The target was a bacterial UBP-type domain-containing protein.

Target sequence: MTAHPGGLGADPHIRVIRPVPPPAQHACAECVQLGTPWVHLRQCLTCGQVGCCDSSPMRHARAHAAATGHVIVRSIEPGENWRWCYVDEQFV

Starting nanobody, numbered sequentially along the chain: QVQLVESGGALVQPGGSLRLSCAASGFTLSRAIPRWYRQAPGKEREWVAGMQDIRGSPSYEDSVKGRFTISRDDARNTVYLQMNSLKPEDTAVYYCNVLGRLEYWGQGTQVTVSS

Here is the predicted structure of the unmutated complex.
Amino acid sequence: MTAHPGGLGADPHIRVIRPVPPPAQHACAECVQLGTPWVHLRQCLTCGQVGCCDSSPMRHARAHAAATGHVIVRSIEPGENWRWCYVDEQFV
Amino acid sequence: QVQLVESGGALVQPGGSLRLSCAASGFTLSRAIPRWYRQAPGKEREWVAGMQDIRGSPSYEDSVKGRFTISRDDARNTVYLQMNSLKPEDTAVYYCNVLGRLEYWGQGTQVTVSS
Repeated sequence: MTAHPGGLGADPHIRVIRPVPPPAQHACAECVQLGTPWVHLRQCLTCGQVGCCDSSPMRHARAHAAATGHVIVRSIEPGENWRWCYVDEQFV
Repeated sequence: QVQLVESGGALVQPGGSLRLSCAASGFTLSRAIPRWYRQAPGKEREWVAGMQDIRGSPSYEDSVKGRFTISRDDARNTVYLQMNSLKPEDTAVYYCNVLGRLEYWGQGTQVTVSS
């Protein structure tokens, strides 16, 4: 019946969250280095790394999660206060 | 197939009101983050309003606070933007944007505020 554990904060992957500082820049550093565009930005909530979202050509935030196991990100876009789990493909 | 269809854009006098609608199909809005953007002629698209999270806590760009209200009707799978005290500076094409794993955009609806 339940396709997903209850509301926000129930996903066990939130255990990888650590205190991270606000991002120094509103940019995907890997996209800047490659000369590729991004749509929106996510910040890794384990280490603070900023990368581009899944609607971006390079999907750097997802690649970071796959490489590190840091599977929880937050939006750093204006007016947003949500977190996302790449393993479970849901807001957490 | 995901679709977002905006409606409600019109020509209105300064001080007037409009309600924009964005009807979603192909996914469930209560599991996503709806937002409104606008693009005035010769300007870049800018964020106007959105839900902060899936619980539906609204947030607004400073120039529209107190005048615009975003809301969501989960039974109708529709998000709204109530726009009051409209000013000529609000003239733009208004776009519905909905975020799940990916972002989906509507085609936009024109709002013109002019005497």

All structures and outcomes were computed rather than measured, with the effect of each change inferred from a prediction of the complex.

## Step 1: R101→Y

In the starting sequence, which served as the working design, R101 of CDR3 formed salt bridges with the target's D54 and E89, lay against W84, and came close to the like charges of R59 and R62. With tyrosine in its place, predicted affinity decreased. The variant could not be placed reliably on the target and was set aside. An aromatic ring might suit W84, but it probably could not compensate for losing the charge that paired with the two acids.

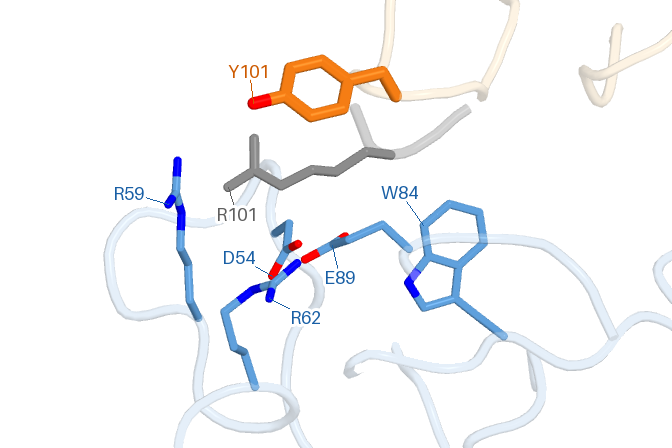
R101→Y laid onto the earlier design's pose, with the old side chain in gray, the new one in orange and target residues D54, R59, R62, W84 and E89 in blue. Throughout, dashed lines are the polar contacts of just the one model drawn; the text counts only contacts that most of the models share.

## Step 2: R35→N

The binder's R35, in CDR1, made a salt bridge with the target's E80. Changing it to asparagine was predicted to be strongly deleterious, and no dependable binding geometry emerged. Asparagine is both short and neutral, so the loss of this ion pair was the likely cause.

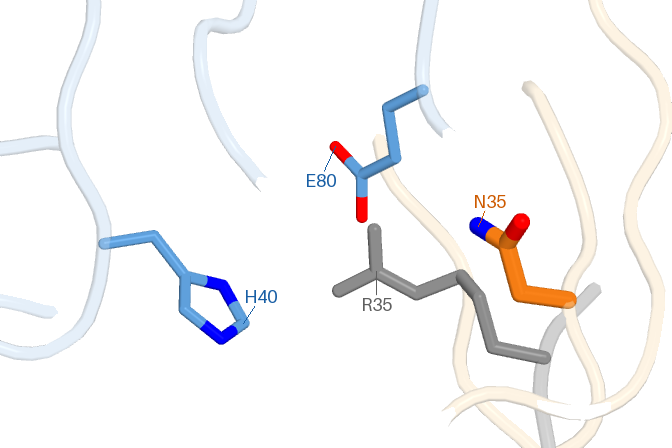
R35→N near target residues H40 and E80.

## Step 3: S59→N

S59, in the binder's CDR2, rested against the target's G79 and hydrogen-bonded to its backbone. The asparagine variant was predicted to bind more weakly, and its position on the target was uncertain. Because glycine lets a partner approach the main chain closely, even a modestly larger polar group may have fitted less well than the serine hydroxyl.

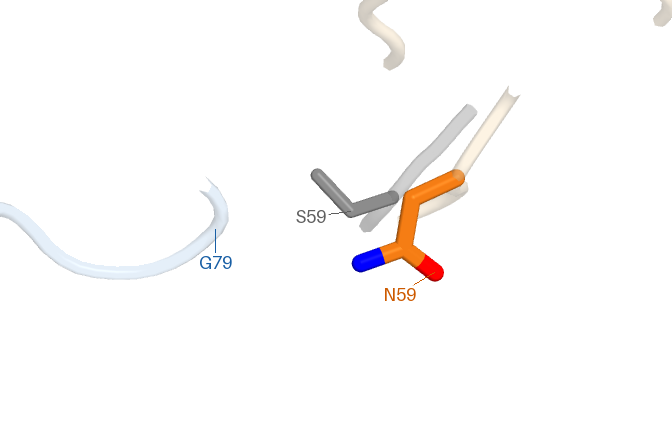
S59→N beside target residue G79.

## Step 4: S59→Y

The same serine, with its hydrogen bond to the target's G79, was next replaced by tyrosine. Predicted binding was reduced, with no well-defined complex. Tyrosine retains a hydroxyl but carries it at the far end of a ring, presumably too far out to make the same short-range bond.

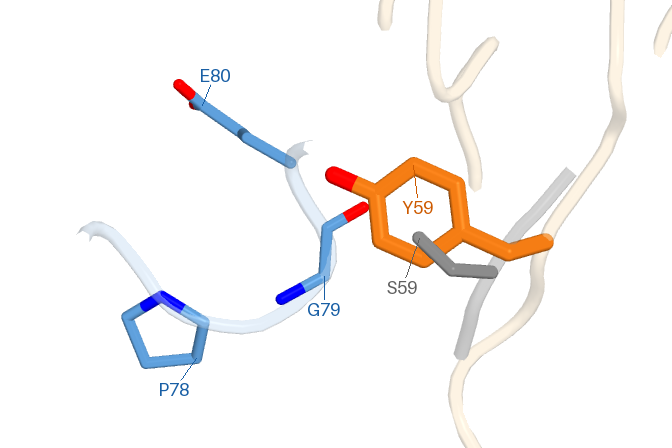
S59→Y with target residues P78, G79 and E80.

## Step 5: Q52→H

The binder's Q52, in CDR2, was joined to the target's N81 by a hydrogen bond between the two backbones. Histidine at this position was predicted to destabilize the complex considerably, and the model settled on no clear arrangement. The contacts did not explain this, since histidine has the same backbone groups. The glutamine side chain may have helped hold CDR2 in a shape that allowed the bond.

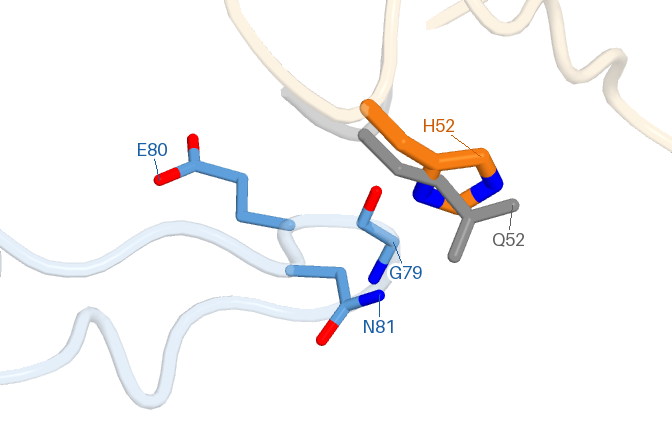
Q52→H near target residues G79, E80 and N81.

## Step 6: I33→Y

I33, in the binder's CDR1, nestled against two aromatic target residues, W82 and F91. When it became tyrosine, predicted affinity decreased sharply and the binder's placement became unreliable. A long, rigid ring was probably a poor match for a space filled by a compact aliphatic side chain, however aromatic its surroundings.

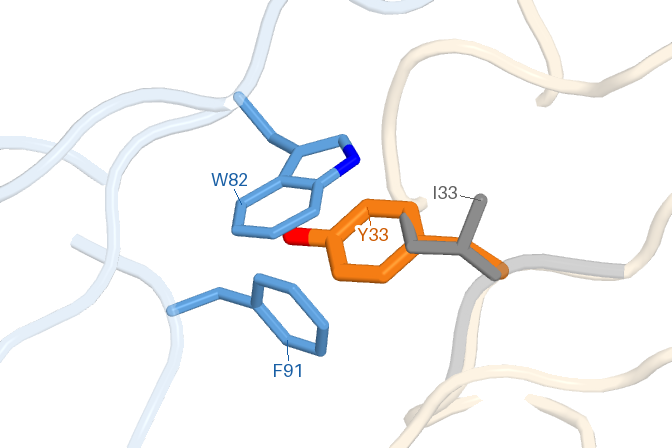
I33→Y laid onto the earlier design's pose, with target residues W82 and F91.

## Step 7: Q52→S

Serine offered a much smaller polar side chain at binder position 52, where glutamine bonded to the target's N81 through the main chain. This variant was predicted to bind far more weakly and lacked a credible docked structure. As a small residue fared as poorly as histidine, crowding alone seemed an unlikely explanation.

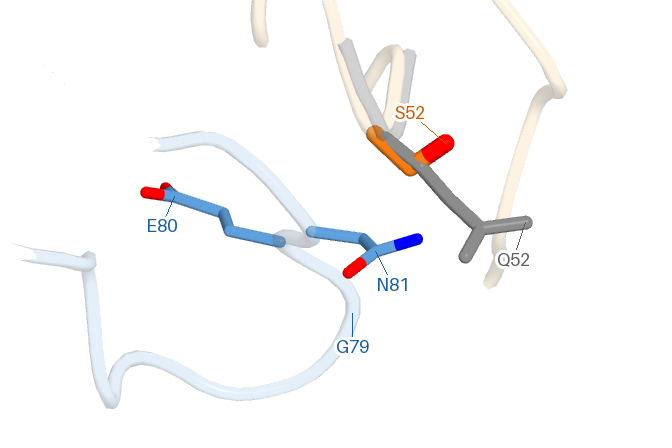
Q52→S near target residues G79, E80 and N81.

## Step 8: S59→R

Arginine introduced length and positive charge in place of the binder serine that touched the target's G79. Predicted binding was greatly reduced, more than with asparagine or tyrosine, and the geometry of the complex was unresolved. Although the target's acidic E80 is next in the chain, the three variants together suggested that a small side chain fitted to the backbone mattered more than added charge.

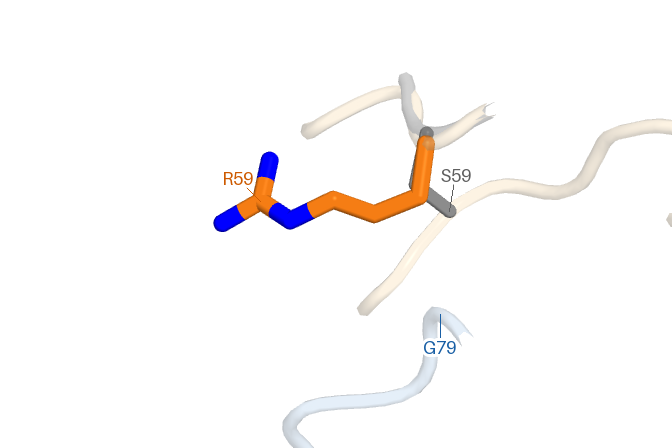
S59→R laid onto the earlier design's pose, beside target residue G79.

## Step 9: Q52→E

Glutamate preserved the shape of the binder's Q52, the backbone partner of the target's N81, while exchanging its amide for a carboxylate. The change was predicted to be deleterious, though less so than histidine or serine, and again gave no trustworthy structure. Keeping glutamine's dimensions may have limited the damage, while the new charge may have been unwelcome near the target's E80.

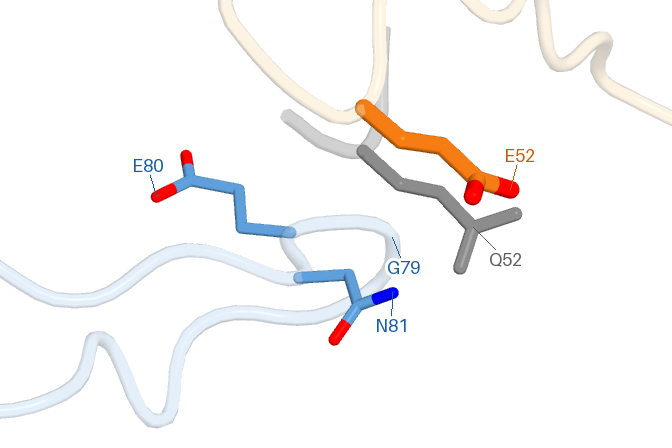
Q52→E near target residues G79, E80 and N81.

## Step 10: R101→P

Proline replaced the CDR3 arginine that paired with the target's D54 and E89 and leaned on W84. Predicted affinity decreased steeply, and the binder found no definite position. Like tyrosine, proline lacks the positive charge. It also has little reach and constrains the backbone, which could account for the larger penalty.

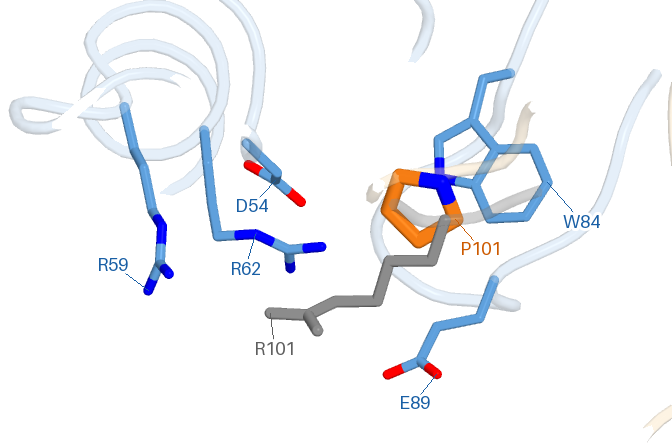
R101→P with target residues D54, R59, R62, W84 and E89.

## Step 11: R35→Q

The binder arginine paired with the target's E80 was changed to glutamine, which is longer than asparagine but also neutral. This was predicted to destabilize the complex severely, leaving its arrangement in doubt. The similar results for both amides implied that hydrogen-bonding ability was insufficient, and that the site needed arginine's charge, its full reach, or both.

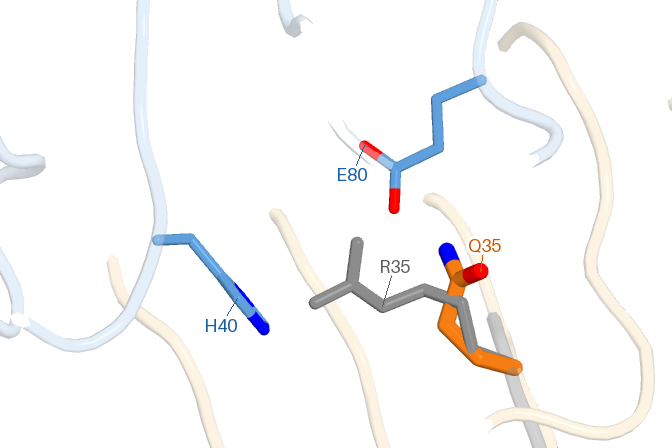
R35→Q laid onto the earlier design's pose, with target residues H40 and E80.

## Step 12: R55→M

The binder's R55, in CDR2, lay against L8 near the target's N-terminus and formed no salt bridge with the target. With methionine there, the design was predicted to bind more weakly and could not be docked with certainty. The contacts offered no clear reason, as methionine would ordinarily suit a leucine neighbour.

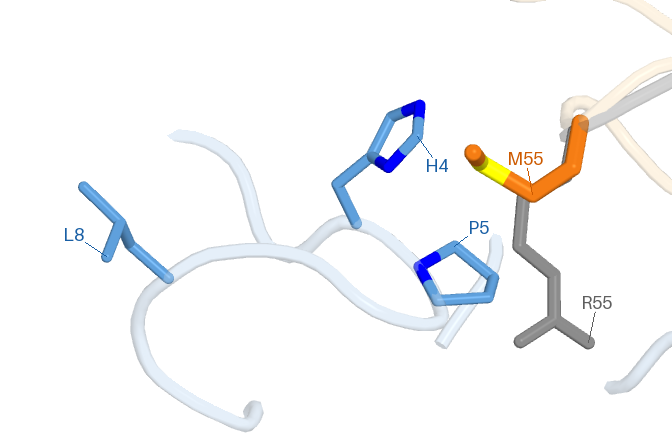
R55→M near target residues H4, P5 and L8.

## Step 13: Q52→I

Isoleucine put a branched, hydrophobic side chain at the site of the binder's backbone hydrogen bond to the target's N81. Predicted binding was markedly reduced, and no convincing complex formed in the model. All four replacements had thus fared worse than glutamine, consistent with a role in shaping CDR2 that its contacts with the target did not reveal.

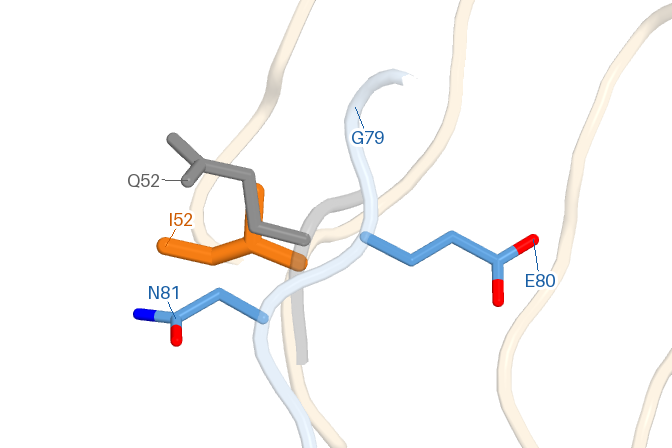
Q52→I near target residues G79, E80 and N81.

## Step 14: I33→D

Aspartate was substituted for the binder isoleucine lying against the target's W82 and F91. The change was predicted to be highly deleterious, and the binding geometry was poorly defined. It removed nonpolar surface and would have set a carboxylate against two aromatic rings, probably costing the charge its hydration with little in return.

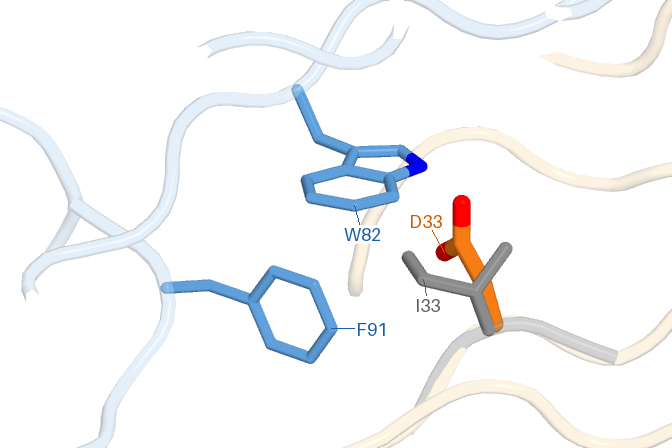
I33→D laid onto the earlier design's pose, with target residues W82 and F91.

## Step 15: L29→I

L29, in the binder's CDR1, made no persistent contact with the target. On changing it to its isomer isoleucine, predicted affinity increased, and the variant became the working design. I29 did not engage the target consistently either, so the contacts left the gain unexplained. Altered packing within the binder may have positioned CDR1, including I33 and R35, more favorably.

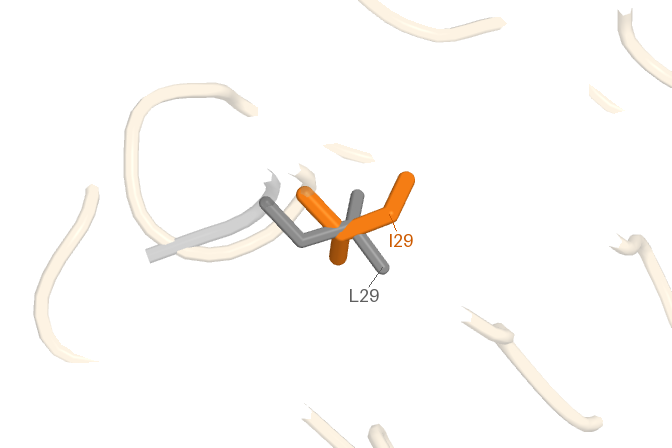
L29→I, with no target residue close enough to be drawn.

## Step 16: E103→D

In the working design, E103 of CDR3 touched the target's V39 and H40, hydrogen-bonded to H40, and used its backbone to bond to the target's S55. Shortening it to aspartate was predicted to stabilize the complex, and the change was carried forward with L29→I.

D103 kept both hydrogen bonds and added another to S55, which it now lay against instead of V39 and H40. With one methylene fewer, the carboxylate appeared better placed to serve both polar partners, and the shorter side chain may also have given up less flexibility on binding.

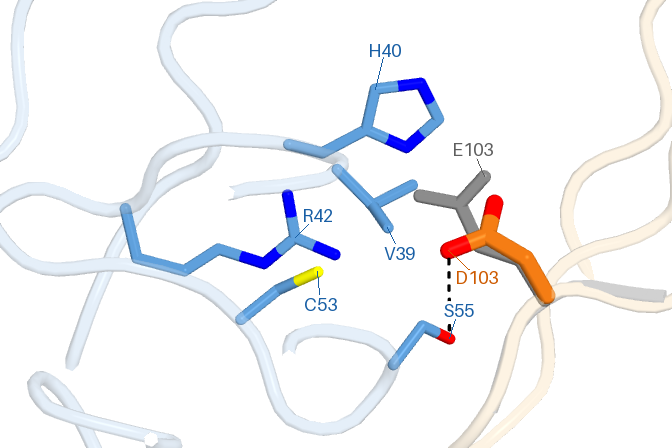
E103→D with target residues V39, H40, R42, C53 and S55.

## Step 17: I33→L

The binder's I33, still against the target's W82 and F91, was changed to leucine, which has the same size and similar hydrophobicity. The variant was predicted to bind much more weakly, had no reliable placement, and was not kept. Hydrophobicity was apparently not enough. Isoleucine branches at the β-carbon and leucine one carbon farther out, a difference that could disturb either the fit to the rings or the local backbone.

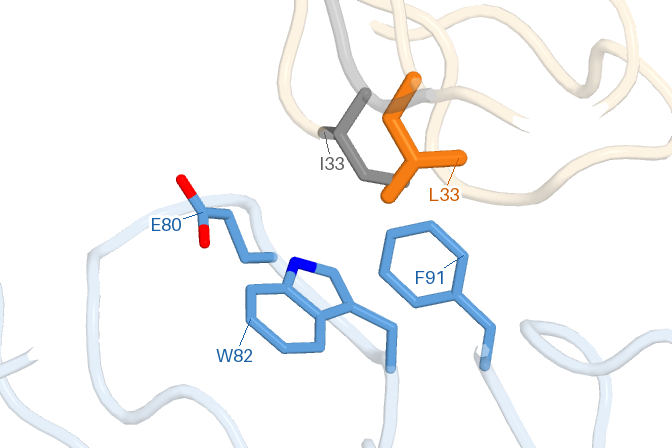
I33→L with target residues E80, W82 and F91.

## Step 18: G100→L

G100, in the binder's CDR3, only grazed the target's W84 and F91. With leucine in its place, predicted binding was improved, and the change joined the working design.

L100 itself made no more than glancing contact with those residues, but the interface shifted elsewhere. The binder's L99 gained contact with the target's F91, the binder's R55 moved from the target's P5 to L8, and the binder's D53 lost contact with the target's G6. The benefit was therefore probably indirect, perhaps because replacing a flexible glycine steadied CDR3 against the aromatic patch.

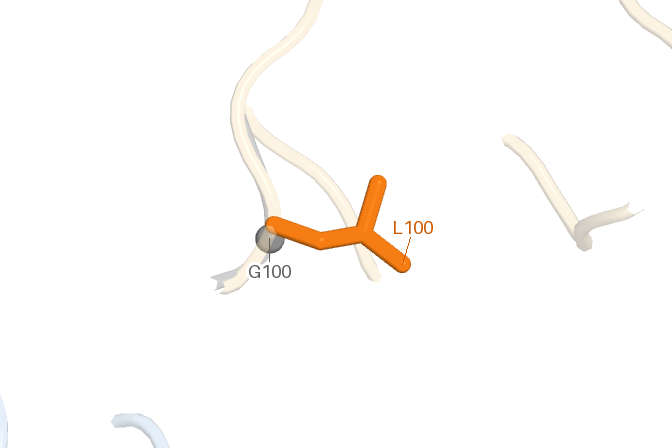
G100→L, with no target residue close enough to be drawn.

## Step 19: I33→V

Valine shortened the binder isoleucine that contacted the target's W82 and F91 by one carbon. The change was predicted to be neutral, and the working design retained I33. V33 lay against both rings just as isoleucine had. Set beside tyrosine, aspartate and leucine, this result suggested that the site needed a nonpolar, β-branched residue, while isoleucine's extra carbon contributed little.

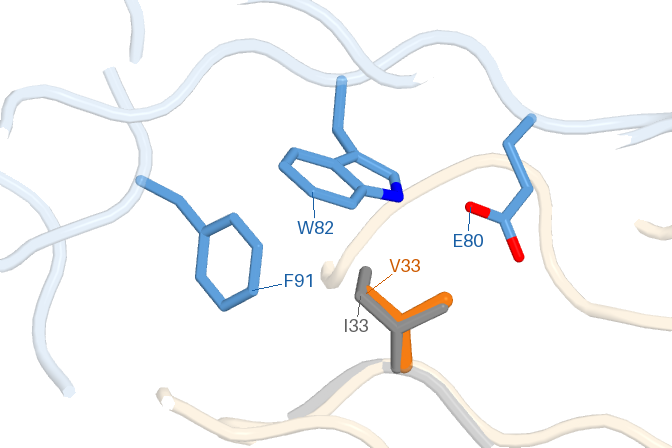
I33→V with target residues E80, W82 and F91.

## What the predictions favored

The best design carried L29→I/G100→L/E103→D. It was predicted to bind far more tightly than the starting nanobody, and its interface was modelled with confidence.

Final sequence: QVQLVESGGALVQPGGSLRLSCAASGFTISRAIPRWYRQAPGKEREWVAGMQDIRGSPSYEDSVKGRFTISRDDARNTVYLQMNSLKPEDTAVYYCNVLLRLDYWGQGTQVTVSS

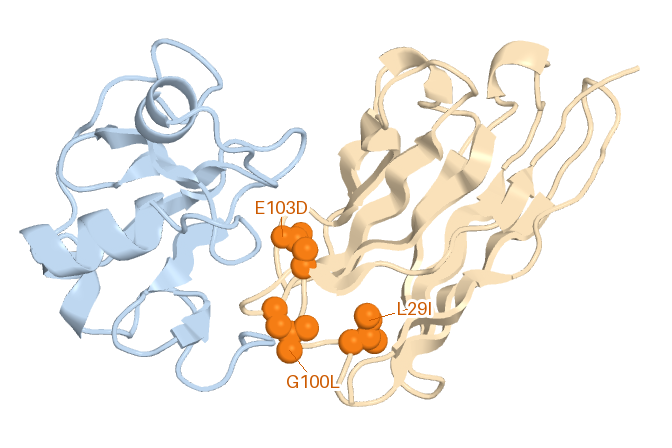
The whole final complex, with the target in pale blue, the binder in pale orange and the side chains that differ from the start as orange spheres.

The predictions favored nonpolar cover for the target's W82 and F91, supplied by the binder's I33 and L99, with I54 also touching F91 and L8. Position 33 needed isoleucine or valine. Arginine was preferred at binder position 35, opposite the target's E80, and at 101, against D54 and W84, even though both lay near target arginines. The target's H40 and S55 were better served by aspartate than glutamate at binder position 103, and the binder's Y37 also hydrogen-bonded to H40 in the final complex.

Along the target's loop from P78 to N81, the favored arrangement was a close fit to the backbone, with a small serine at binder position 59, glutamine at 52 and W47 resting on P78 and G79. Isoleucine at binder position 29 and leucine at 100 were preferred despite little or no direct contact. The changes to avoid, on these predictions, were removing the binder's charge at 35 or 101, enlarging S59, replacing Q52, exchanging R55 for methionine, and placing an aromatic, acidic or differently branched side chain at 33.